# Shaping an antibody against a Bartonella DUF4926 protein

A proline set within a β-strand, offering a nonpolar ring and no backbone NH, distinguishes this site on a DUF4926 domain-containing protein from unclassified Bartonella. Every structure and binding outcome here is a prediction, with no affinity measurement behind it.

Target: MKYKLFDIVVVLEDLETENLQKGERGTIIEIFSNPCIAYEVEFIDDRGVTFKQIPLLPTQISPWSSD

Starting antibody Fv: VH: EVQLVESGGGLVQPGGSLRLSCAASGYSITNSWTNWVRQAPGKGLEWVGRIYPKLAITQYSGKFKGRFTISADTSKNTAYLQMNSLRAEDTAVYYCARTNYRYGRLNEVWGQGTLVTVSS VL: DIQMTQSPSSLSASVGDRVTITCRSSQSISDGNGNNYLEWYQQKPGKAPKLLIYKASYLYSGVPSRFSGSGSGTDFTLTISSLQPEDFATYYCFQNFRGSRTFGQGTKVEIK

Modelled complex:
């Protein structure tokens, strides 16, 4: 399992059908393993309100690092 | 307008099977979570499971493991709940509901429900 | 499984009363960053449930401002600041933390 619950990830490439841009940061809030590994990712605005919450494949995200 | 309509409920004997349908209109189910929730007469709400058709991801409450299967046919814009090995305690109104966060807004829509009665 | 326990199971109140319903989870449903994965629903007889509050404290679109939610971790409260006749219903809390999904048993609110 590459990512854990509540890991912060970034969108790797623009995802036009999902209206997400490369570099958007989100939080993993669920992990799916069937039929394959996928992650429910929550994207919030600056007020803490969820504006998008969708499943993404591991190939669509990367780890976010604050260092 | 967005609508969900459940169908396929009815009277079935214990041990029997039944397939419920959740027909959606006004949006595509492909990129949305569709939930199934049930409510026994005079009782509270109970989450059954959900499907995200684009990735074929399903989740189930552990209570129904192995007896209920959720599927979708995106060409008919319809989700399904296949119920097998039915028991009297499965008697309930079954709802489908869509929850979706898109364009900065939470959107939640419920169907009207369909009654399943499991009785000899 | 995360069990959700509501209190009280039922209540009677007059129009204009402040009504408080509590919900307790068997384990924390907070991520520790201010997110609490709890929703409140209203259901009237013969109708599908309607979402009132999500993430413990955010008012769903179109819900009257007399409804509010508070709490964190394991203890949550739904408040109706001035009960109206249309608020006669059963109220459910619901958690969706870490892939678990459970409703509380419900609280029936009756208008005197």
């Amino acid at each position: 399992m590459k990512y854990k619950l509540f890991d912060i990830v970034v969108v790797l490439e623009d995802l036009e059908t999902e209206n997400l841009q490369k570099g958007e940061r989100g939080t993993i809030i669920e992990i799916f393993s069937n039929p394959c590994i996928a992650y429910e990712v929550e994207f919030i605005d600056d007020r803490g309100v969820t504006f998008k919450q969708i499943p993404l494949l591991p190939t669509q995200i990367s780890p976010w690092s604050s260092d | 307008e967005v609508q969900l309509v459940e169908s396929g409920g009815g009277l079935v004997q214990p041990g029997g099977s039944l397939r419920l349908s959740c027909a959606a209109s006004g949006y595509s189910i492909t990129n949305s979570w569709t939930n199934w929730v049930r409510q026994a007469p005079g009782k509270g709400l109970e989450w059954v499971g959900r499907i995200y058709p684009k990735l074929a991801i399903t989740q189930y409450s552990g209570k129904f493991k192995g007896r209920f299967t959720i599927s979708a046919d995106t060409s008919k814009n319809t989700a399904y709940l296949q119920m097998n090995s039915l028991r009297a305690e499965d008697t309930a109104v079954y709802y489908c509901a869509r929850t979706n966060y898109r364009y900065g807004r939470l959107n939640e829509v419920w169907g009207q429900g369909t009654l399943v009665t499991v009785s000899s | 499984d995360i069990q959700m326990t509501q209190s009280p199971s039922s209540l009677s109140a007059s129009v204009g009363d402040r009504v408080t319903i509590t919900c307790r989870s068997s384990q924390s449903i907070s991520d520790g960053n201010g997110n609490n994965y709890l929703e409140w629903y209203q259901q009237k007889p013969g109708k599908a449930p309607k979402l009132l509050i999500y993430k413990a404290s955010y008012l769903y679109s179109g819900v009257p401002s007399r409804f509010s939610g508070s709490g964190s971790g394991t203890d949550f409260t739904l408040t109706i600041s001035s009960l109206q006749p249309e608020d006669f219903a059963t109220y459910y809390c619901f958690q969706n933390f870490r892939g678990s999904r459970t409703f509380g048993q419900g609280t029936k609110v009756e208008i005197k």

H: and L: mark the antibody's heavy and light chains, each numbered sequentially; unprefixed residues belong to the target. Each design is made from and compared with the parent, the best so far, and only improvements carry forward.

## Design 1

What do H:Leu55 to Phe (CDR-H2) and H:Tyr101 to Trp (CDR-H3) do?

Result: Predicted affinity increases, making this the parent. H:55 still meets Pro55 and Leu57, and H:101 still lies against Thr50, Lys52 and Gln53, although H:Lys54 loses its hydrogen bond to Thr17. Larger side chains may cover these surfaces better, but neither substitution is isolated.

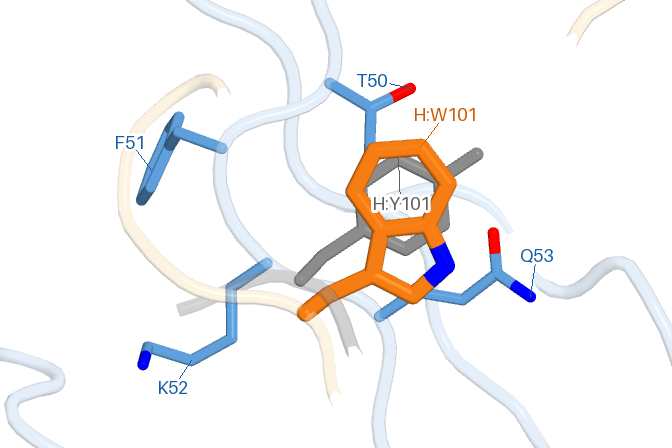
H:Tyr101 to Trp beside Thr50, Phe51, Lys52 and Gln53, with the old side chain gray, the new orange and the target blue. Dashes in these pictures mark polar contacts in a single prediction; a bond that most other predictions lack is treated as absent in the text.

## Design 2

What follows from H:Phe55 to Leu with H:Asn100 to Val (CDR-H3)?

Result: Predicted binding is essentially unchanged. Leucine keeps the Pro55 and Leu57 contacts, neither H:100 residue steadily engages the target, and the H:Lys54 salt bridge to Glu18 disappears. H:55 apparently need not be aromatic.

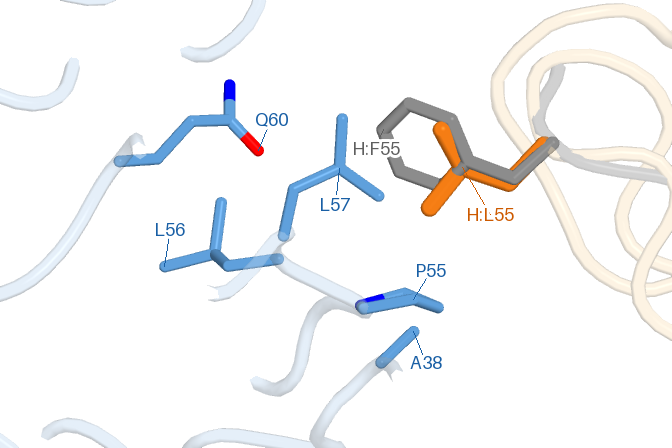
H:Phe55 to Leu near Pro55 and Leu57.

## Design 3

How does H:Phe55 to Ile fare with H:Ile57 to Trp (CDR-H2)?

Result: Predicted affinity decreases sharply. The model cannot place the antibody reliably. The parent's H:Ile57 nestles among Phe32, Ala38 and Pro55, where tryptophan may be too bulky, though either substitution could contribute.

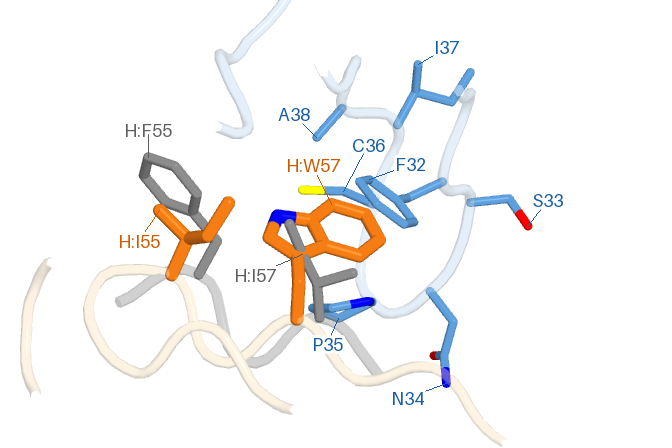
H:Ile57 to Trp and H:Phe55 to Ile near Phe32, Pro35 and Ala38.

## Design 4

What about H:Tyr52 to Gly (CDR-H2) with H:Gly104 to Leu (CDR-H3)?

Result: This design is far less likely to bind, by the model. No dependable arrangement emerges. Glycine removes a ring from Pro55, while leucine may crowd a spot that only grazed Val49, Thr50 and Phe51.

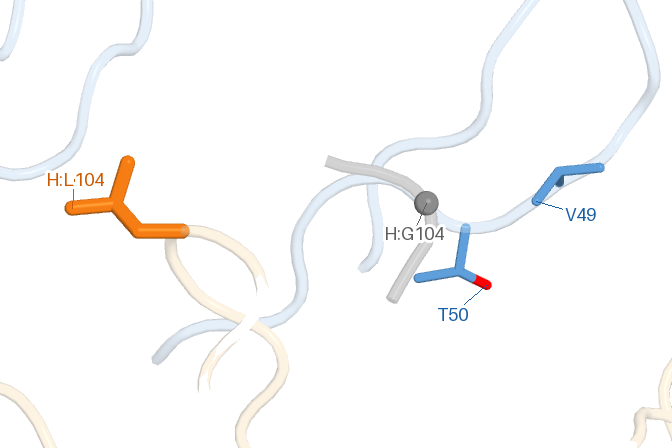
H:Gly104 to Leu, overlaid on the parent's pose, near Val49 and Thr50.

## Design 5

What comes of H:Arg102 to Glu (CDR-H3) with L:Gly32 to Ser (CDR-L1)?

Result: Predicted binding is improved, and both substitutions carry forward. H:102 skims Phe51 with either charge, serine newly brushes Phe6, and H:Thr58 gains a hydrogen bond to Asn34. These contacts do not reveal which substitution helps.

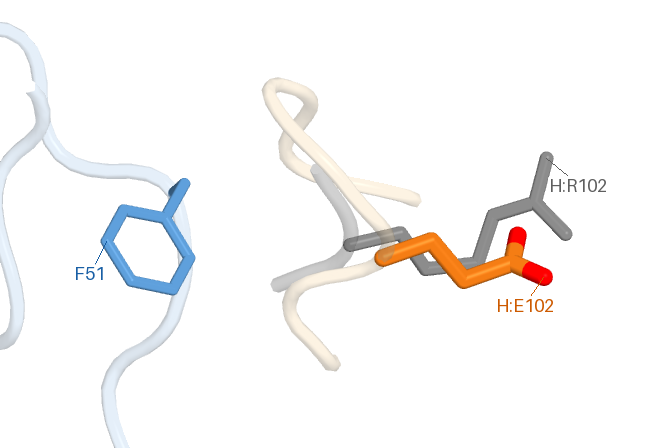
H:Arg102 to Glu beside Phe51.

## Design 6

What does H:Ile57 to Phe do alone?

Result: It is predicted to weaken binding greatly. The ring keeps Pro55 and reaches Pro35 and Ala38 but gives up Phe32, while H:Phe55 loses Pro55. A rigid ring here probably disturbs its neighbor's fit.

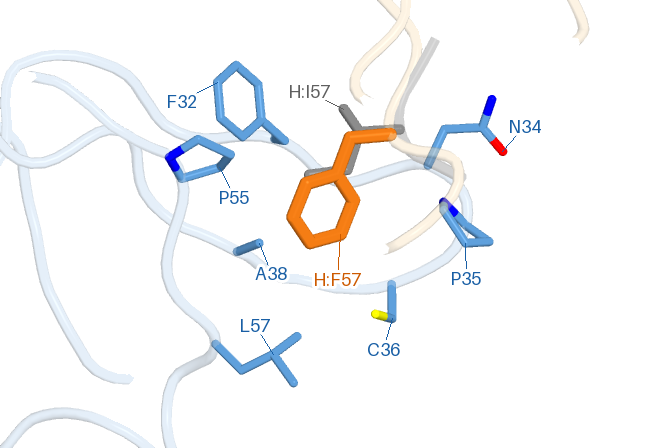
H:Ile57 to Phe among Phe32, Pro35, Ala38 and Pro55.

## Design 7

How do H:Thr58 to Ser (CDR-H2) and H:Tyr103 to Asn (CDR-H3) compare with the parent?

Result: Predicted affinity decreases. Serine retains a hydroxyl but loses the Asn34 hydrogen bond, and H:103 trades a glancing contact with Phe51 for one with Asn19. Either smaller side chain could be responsible.

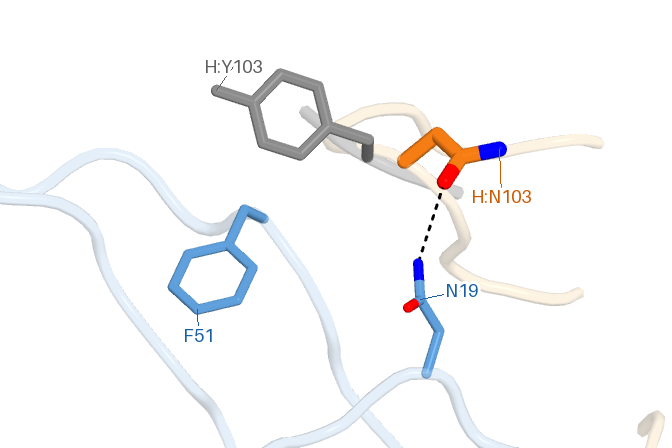
H:Tyr103 to Asn with Asn19 and Phe51.

## Design 8

What happens with H:Ala56 to Trp (CDR-H2) and L:Asn35 to Asp (CDR-L1)?

Result: Predicted binding is greatly reduced. Like alanine, tryptophan only grazes Asn34 and Pro35. Aspartate replaces a hydrogen bond to Glu42 with a nearby negative charge, making repulsion a plausible cause.

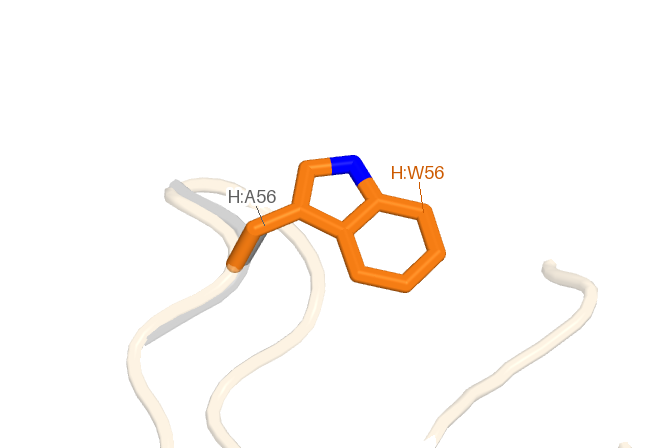
H:Ala56 to Trp, with no target residue close enough to draw.

## Design 9

How does H:Ile57 to Leu perform?

Result: Predicted affinity stays about level. Leucine preserves the Phe32 and Pro55 contacts and adds Ala38, while H:Ala56 settles against Pro35. An aliphatic side chain of this size seems to fit with either branching pattern.

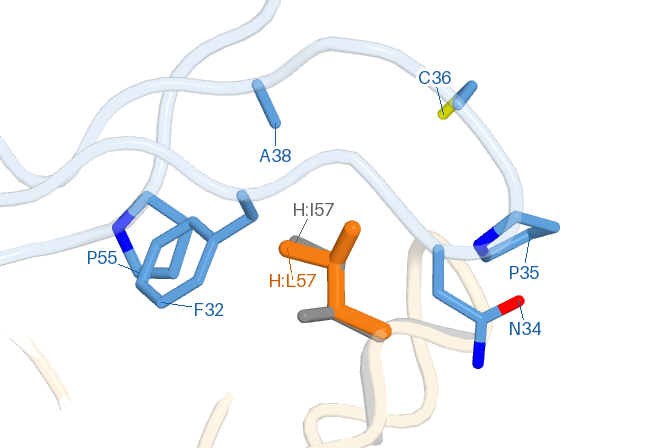
H:Ile57 to Leu among Phe32, Ala38 and Pro55.

## Design 10

What is the effect of H:Tyr52 to Met?

Result: Predicted affinity falls steeply. The model finds no trustworthy placement. Methionine is hydrophobic but flexible, so this isolated substitution suggests that Pro55 favors tyrosine's flat aromatic face.

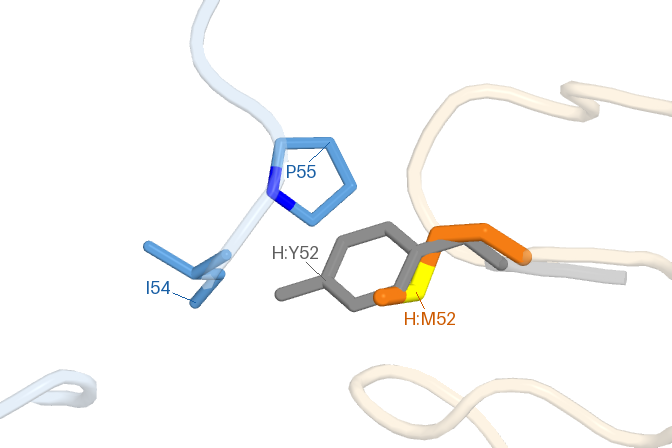
H:Tyr52 to Met beside Ile54 and Pro55.

## Design 11

What do H:Trp33 to Leu (CDR-H1) and H:Trp101 to Tyr produce?

Result: The pair is predicted to weaken binding substantially. H:33 keeps Pro55 but loses Phe32, and H:101 loses Phe51. H:Phe55 also leaves Pro55, and L:Asn35 its Glu42 hydrogen bond. New salt bridges, H:Arg50 to Glu40 and H:Glu102 to Lys52, apparently cannot compensate.

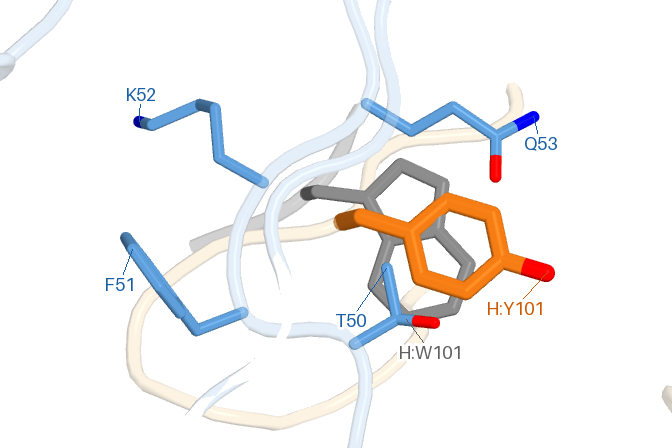
H:Trp101 to Tyr beside Thr50, Phe51, Lys52 and Gln53.

## Design 12

What does the model make of H:Gln59 to Tyr (CDR-H2)?

Result: Binding becomes much less likely, by the model. The complex has no reliable geometry. Glutamine hydrogen-bonds to Glu30 while resting against Phe32, a dual role that the larger, stiffer tyrosine presumably cannot fill.

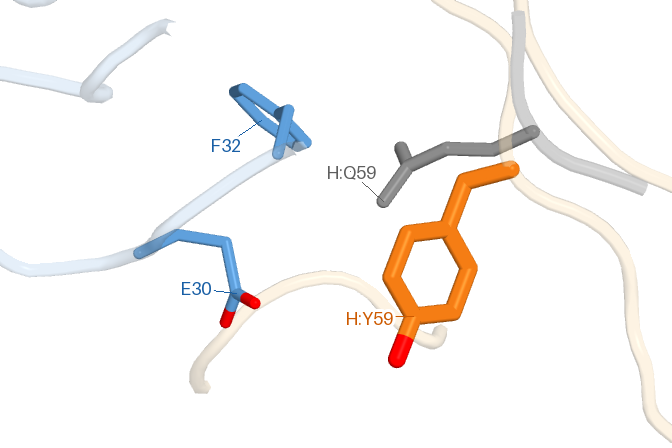
H:Gln59 to Tyr near Glu30 and Phe32.

## Design 13

How does H:Ile57 to Trp fare with L:Ser32 to Leu?

Result: Predicted binding is severely reduced. Placement is again uncertain. Both substitutions add bulk, one beside Phe32 and Pro55, the other near Phe6; crowding at either is possible.

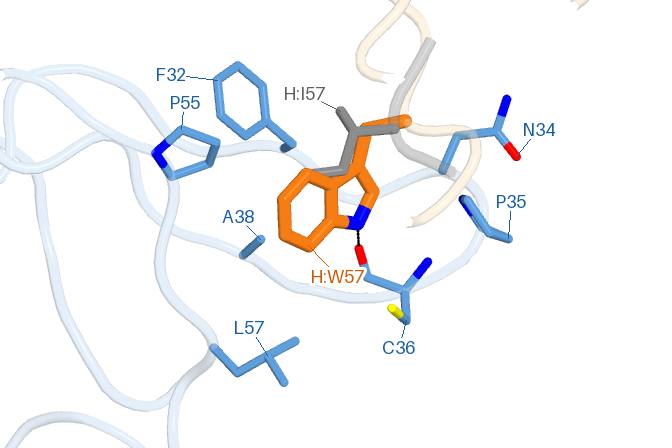
H:Ile57 to Trp near Phe32, Pro35 and Pro55.

## Design 14

What follows from H:Tyr52 to Trp with H:Phe55 to Trp?

Result: Predicted affinity decreases. H:Trp52 keeps Pro55 and adds Ile54, but H:Trp55 retains only Leu57, and L:Asn35 loses its hydrogen bond to Glu42. The enlarged rings may compete for room around the proline.

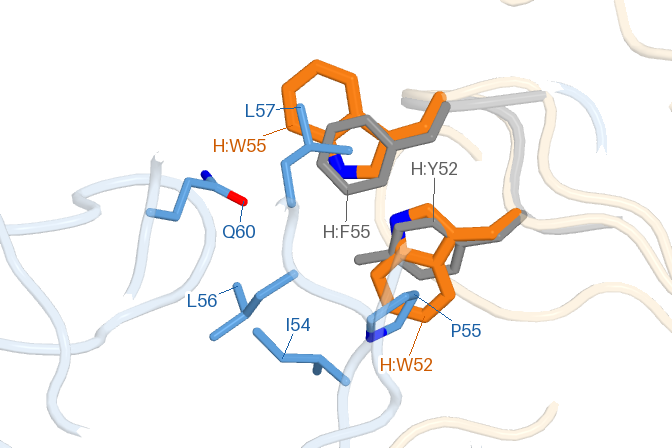
H:Tyr52 to Trp and H:Phe55 to Trp near Ile54, Pro55 and Leu57.

## Design 15

What does L:Tyr37 to His (CDR-L1) do?

Result: It is predicted to strengthen binding and joins the parent. Tyrosine brushes Ile29; histidine also lightly reaches Glu42 and Gln53. L:Asp31 now rests on Ile29 and L:Ser32 on Phe6. The smaller polar ring may let the loop settle closer, even though L:Asp31 approaches the like-charged Glu42.

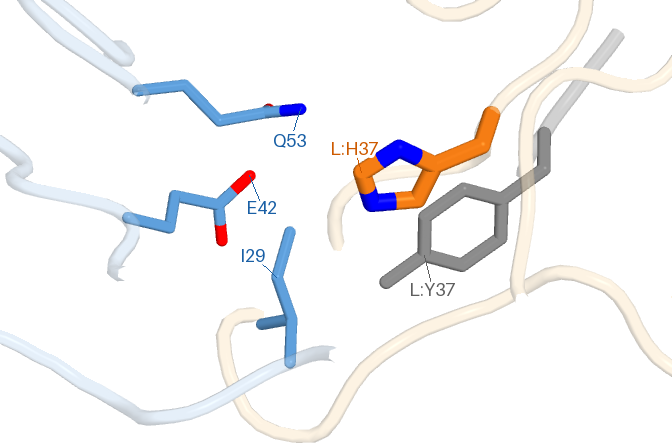
L:Tyr37 to His near Ile29, Glu42 and Gln53.

## Design 16

What about H:Trp101 to Gly with L:His37 to Phe?

Result: Predicted affinity decreases markedly. Glycine exchanges broad contact from Thr50 to Gln53 for a backbone hydrogen bond with Gln53. Phenylalanine presses against Ile29, but L:Asp31 leaves Ile29, L:Ser32 leaves Phe6, and L:Asn33 loses its Thr27 hydrogen bond. Both substitutions may cost binding.

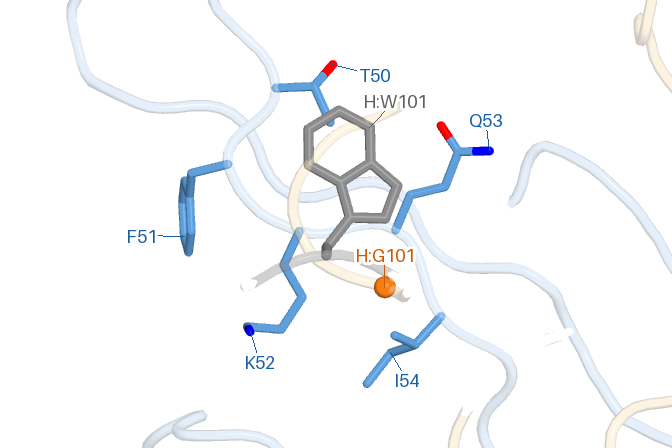
H:Trp101 to Gly beside Thr50, Phe51, Lys52 and Gln53.

## Design 17

How does H:Phe55 to Asp combine with H:Ile57 to Trp?

Result: Predicted binding is reduced. Aspartate abandons Pro55 and Leu57, merely skimming Pro35, and H:Lys54 loses its Glu18 salt bridge. Tryptophan leaves Phe32 but spans Pro35, Cys36, Ala38, Pro55 and Leu57, hydrogen-bonding to the Cys36 backbone. Shrinking H:55 may make room, explaining a milder loss than in the other H:Trp57 designs.

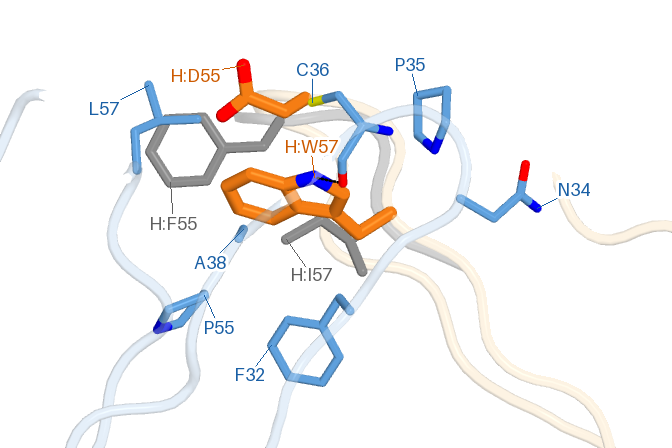
H:Ile57 to Trp and H:Phe55 to Asp near Cys36, Pro55 and Leu57.

## Design 18

What comes of L:Asp31 to Trp (CDR-L1) with L:Asn35 to Asp?

Result: The model rates binding far less likely. Tryptophan keeps Ile29, adds Phe6 and removes a charge near Glu42, but L:Asp35 introduces another and forfeits hydrogen bonds to Glu42 and Thr50. L:Asn33 loses Thr27, Glu42 and Ile44. Repulsion would fit Design 8 too, though L:Asp35 is never tested alone.

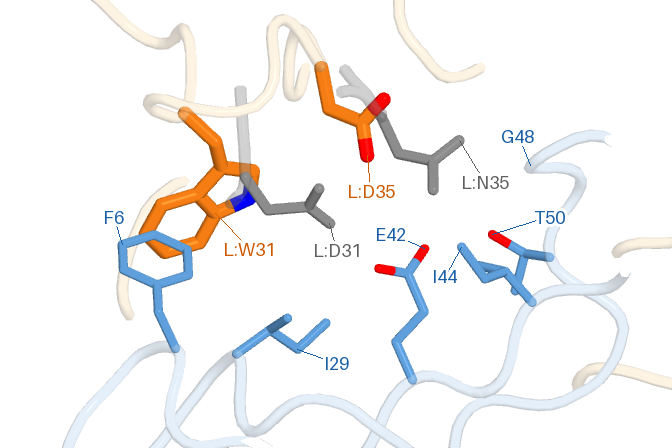
L:Asp31 to Trp and L:Asn35 to Asp near Phe6, Ile29, Glu42 and Thr50.

## What the target favors

Design 15 is the best overall, with a confidently modelled interface and predicted binding far better than at the start. It carries H:Phe55, H:Trp101, H:Glu102, L:Ser32 and L:His37.

Final Fv: VH: EVQLVESGGGLVQPGGSLRLSCAASGYSITNSWTNWVRQAPGKGLEWVGRIYPKFAITQYSGKFKGRFTISADTSKNTAYLQMNSLRAEDTAVYYCARTNWEYGRLNEVWGQGTLVTVSS VL: DIQMTQSPSSLSASVGDRVTITCRSSQSISDSNGNNHLEWYQQKPGKAPKLLIYKASYLYSGVPSRFSGSGSGTDFTLTISSLQPEDFATYYCFQNFRGSRTFGQGTKVEIK

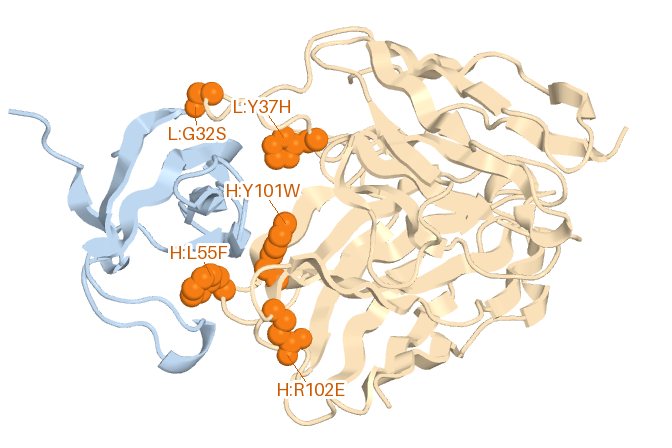
The final complex, with the target pale blue, the antibody pale orange and side chains that differ from the start as orange spheres.

The predictions favor a fitted hydrophobic cluster over Phe32, Pro55 and Leu57: tryptophan at H:33, tyrosine at H:52, phenylalanine or perhaps leucine at H:55, and isoleucine or leucine at H:57. A broad ring at H:101 appears to suit the strand from Thr50 to Gln53.

The target's glutamates take hydrogen-bond donors and positive charges. Glu30 pairs with H:Gln59, H:Arg50 and L:Arg101, and Glu42 with L:Asn33, L:Asn35 and L:Lys55, while a small polar ring suits L:37 nearby.

The predictions argue against aromatics at H:57, tyrosine at H:59 and giving up the H:52 ring. On evidence from paired substitutions only, they also disfavor shrinking either interface tryptophan and placing an acid at L:35.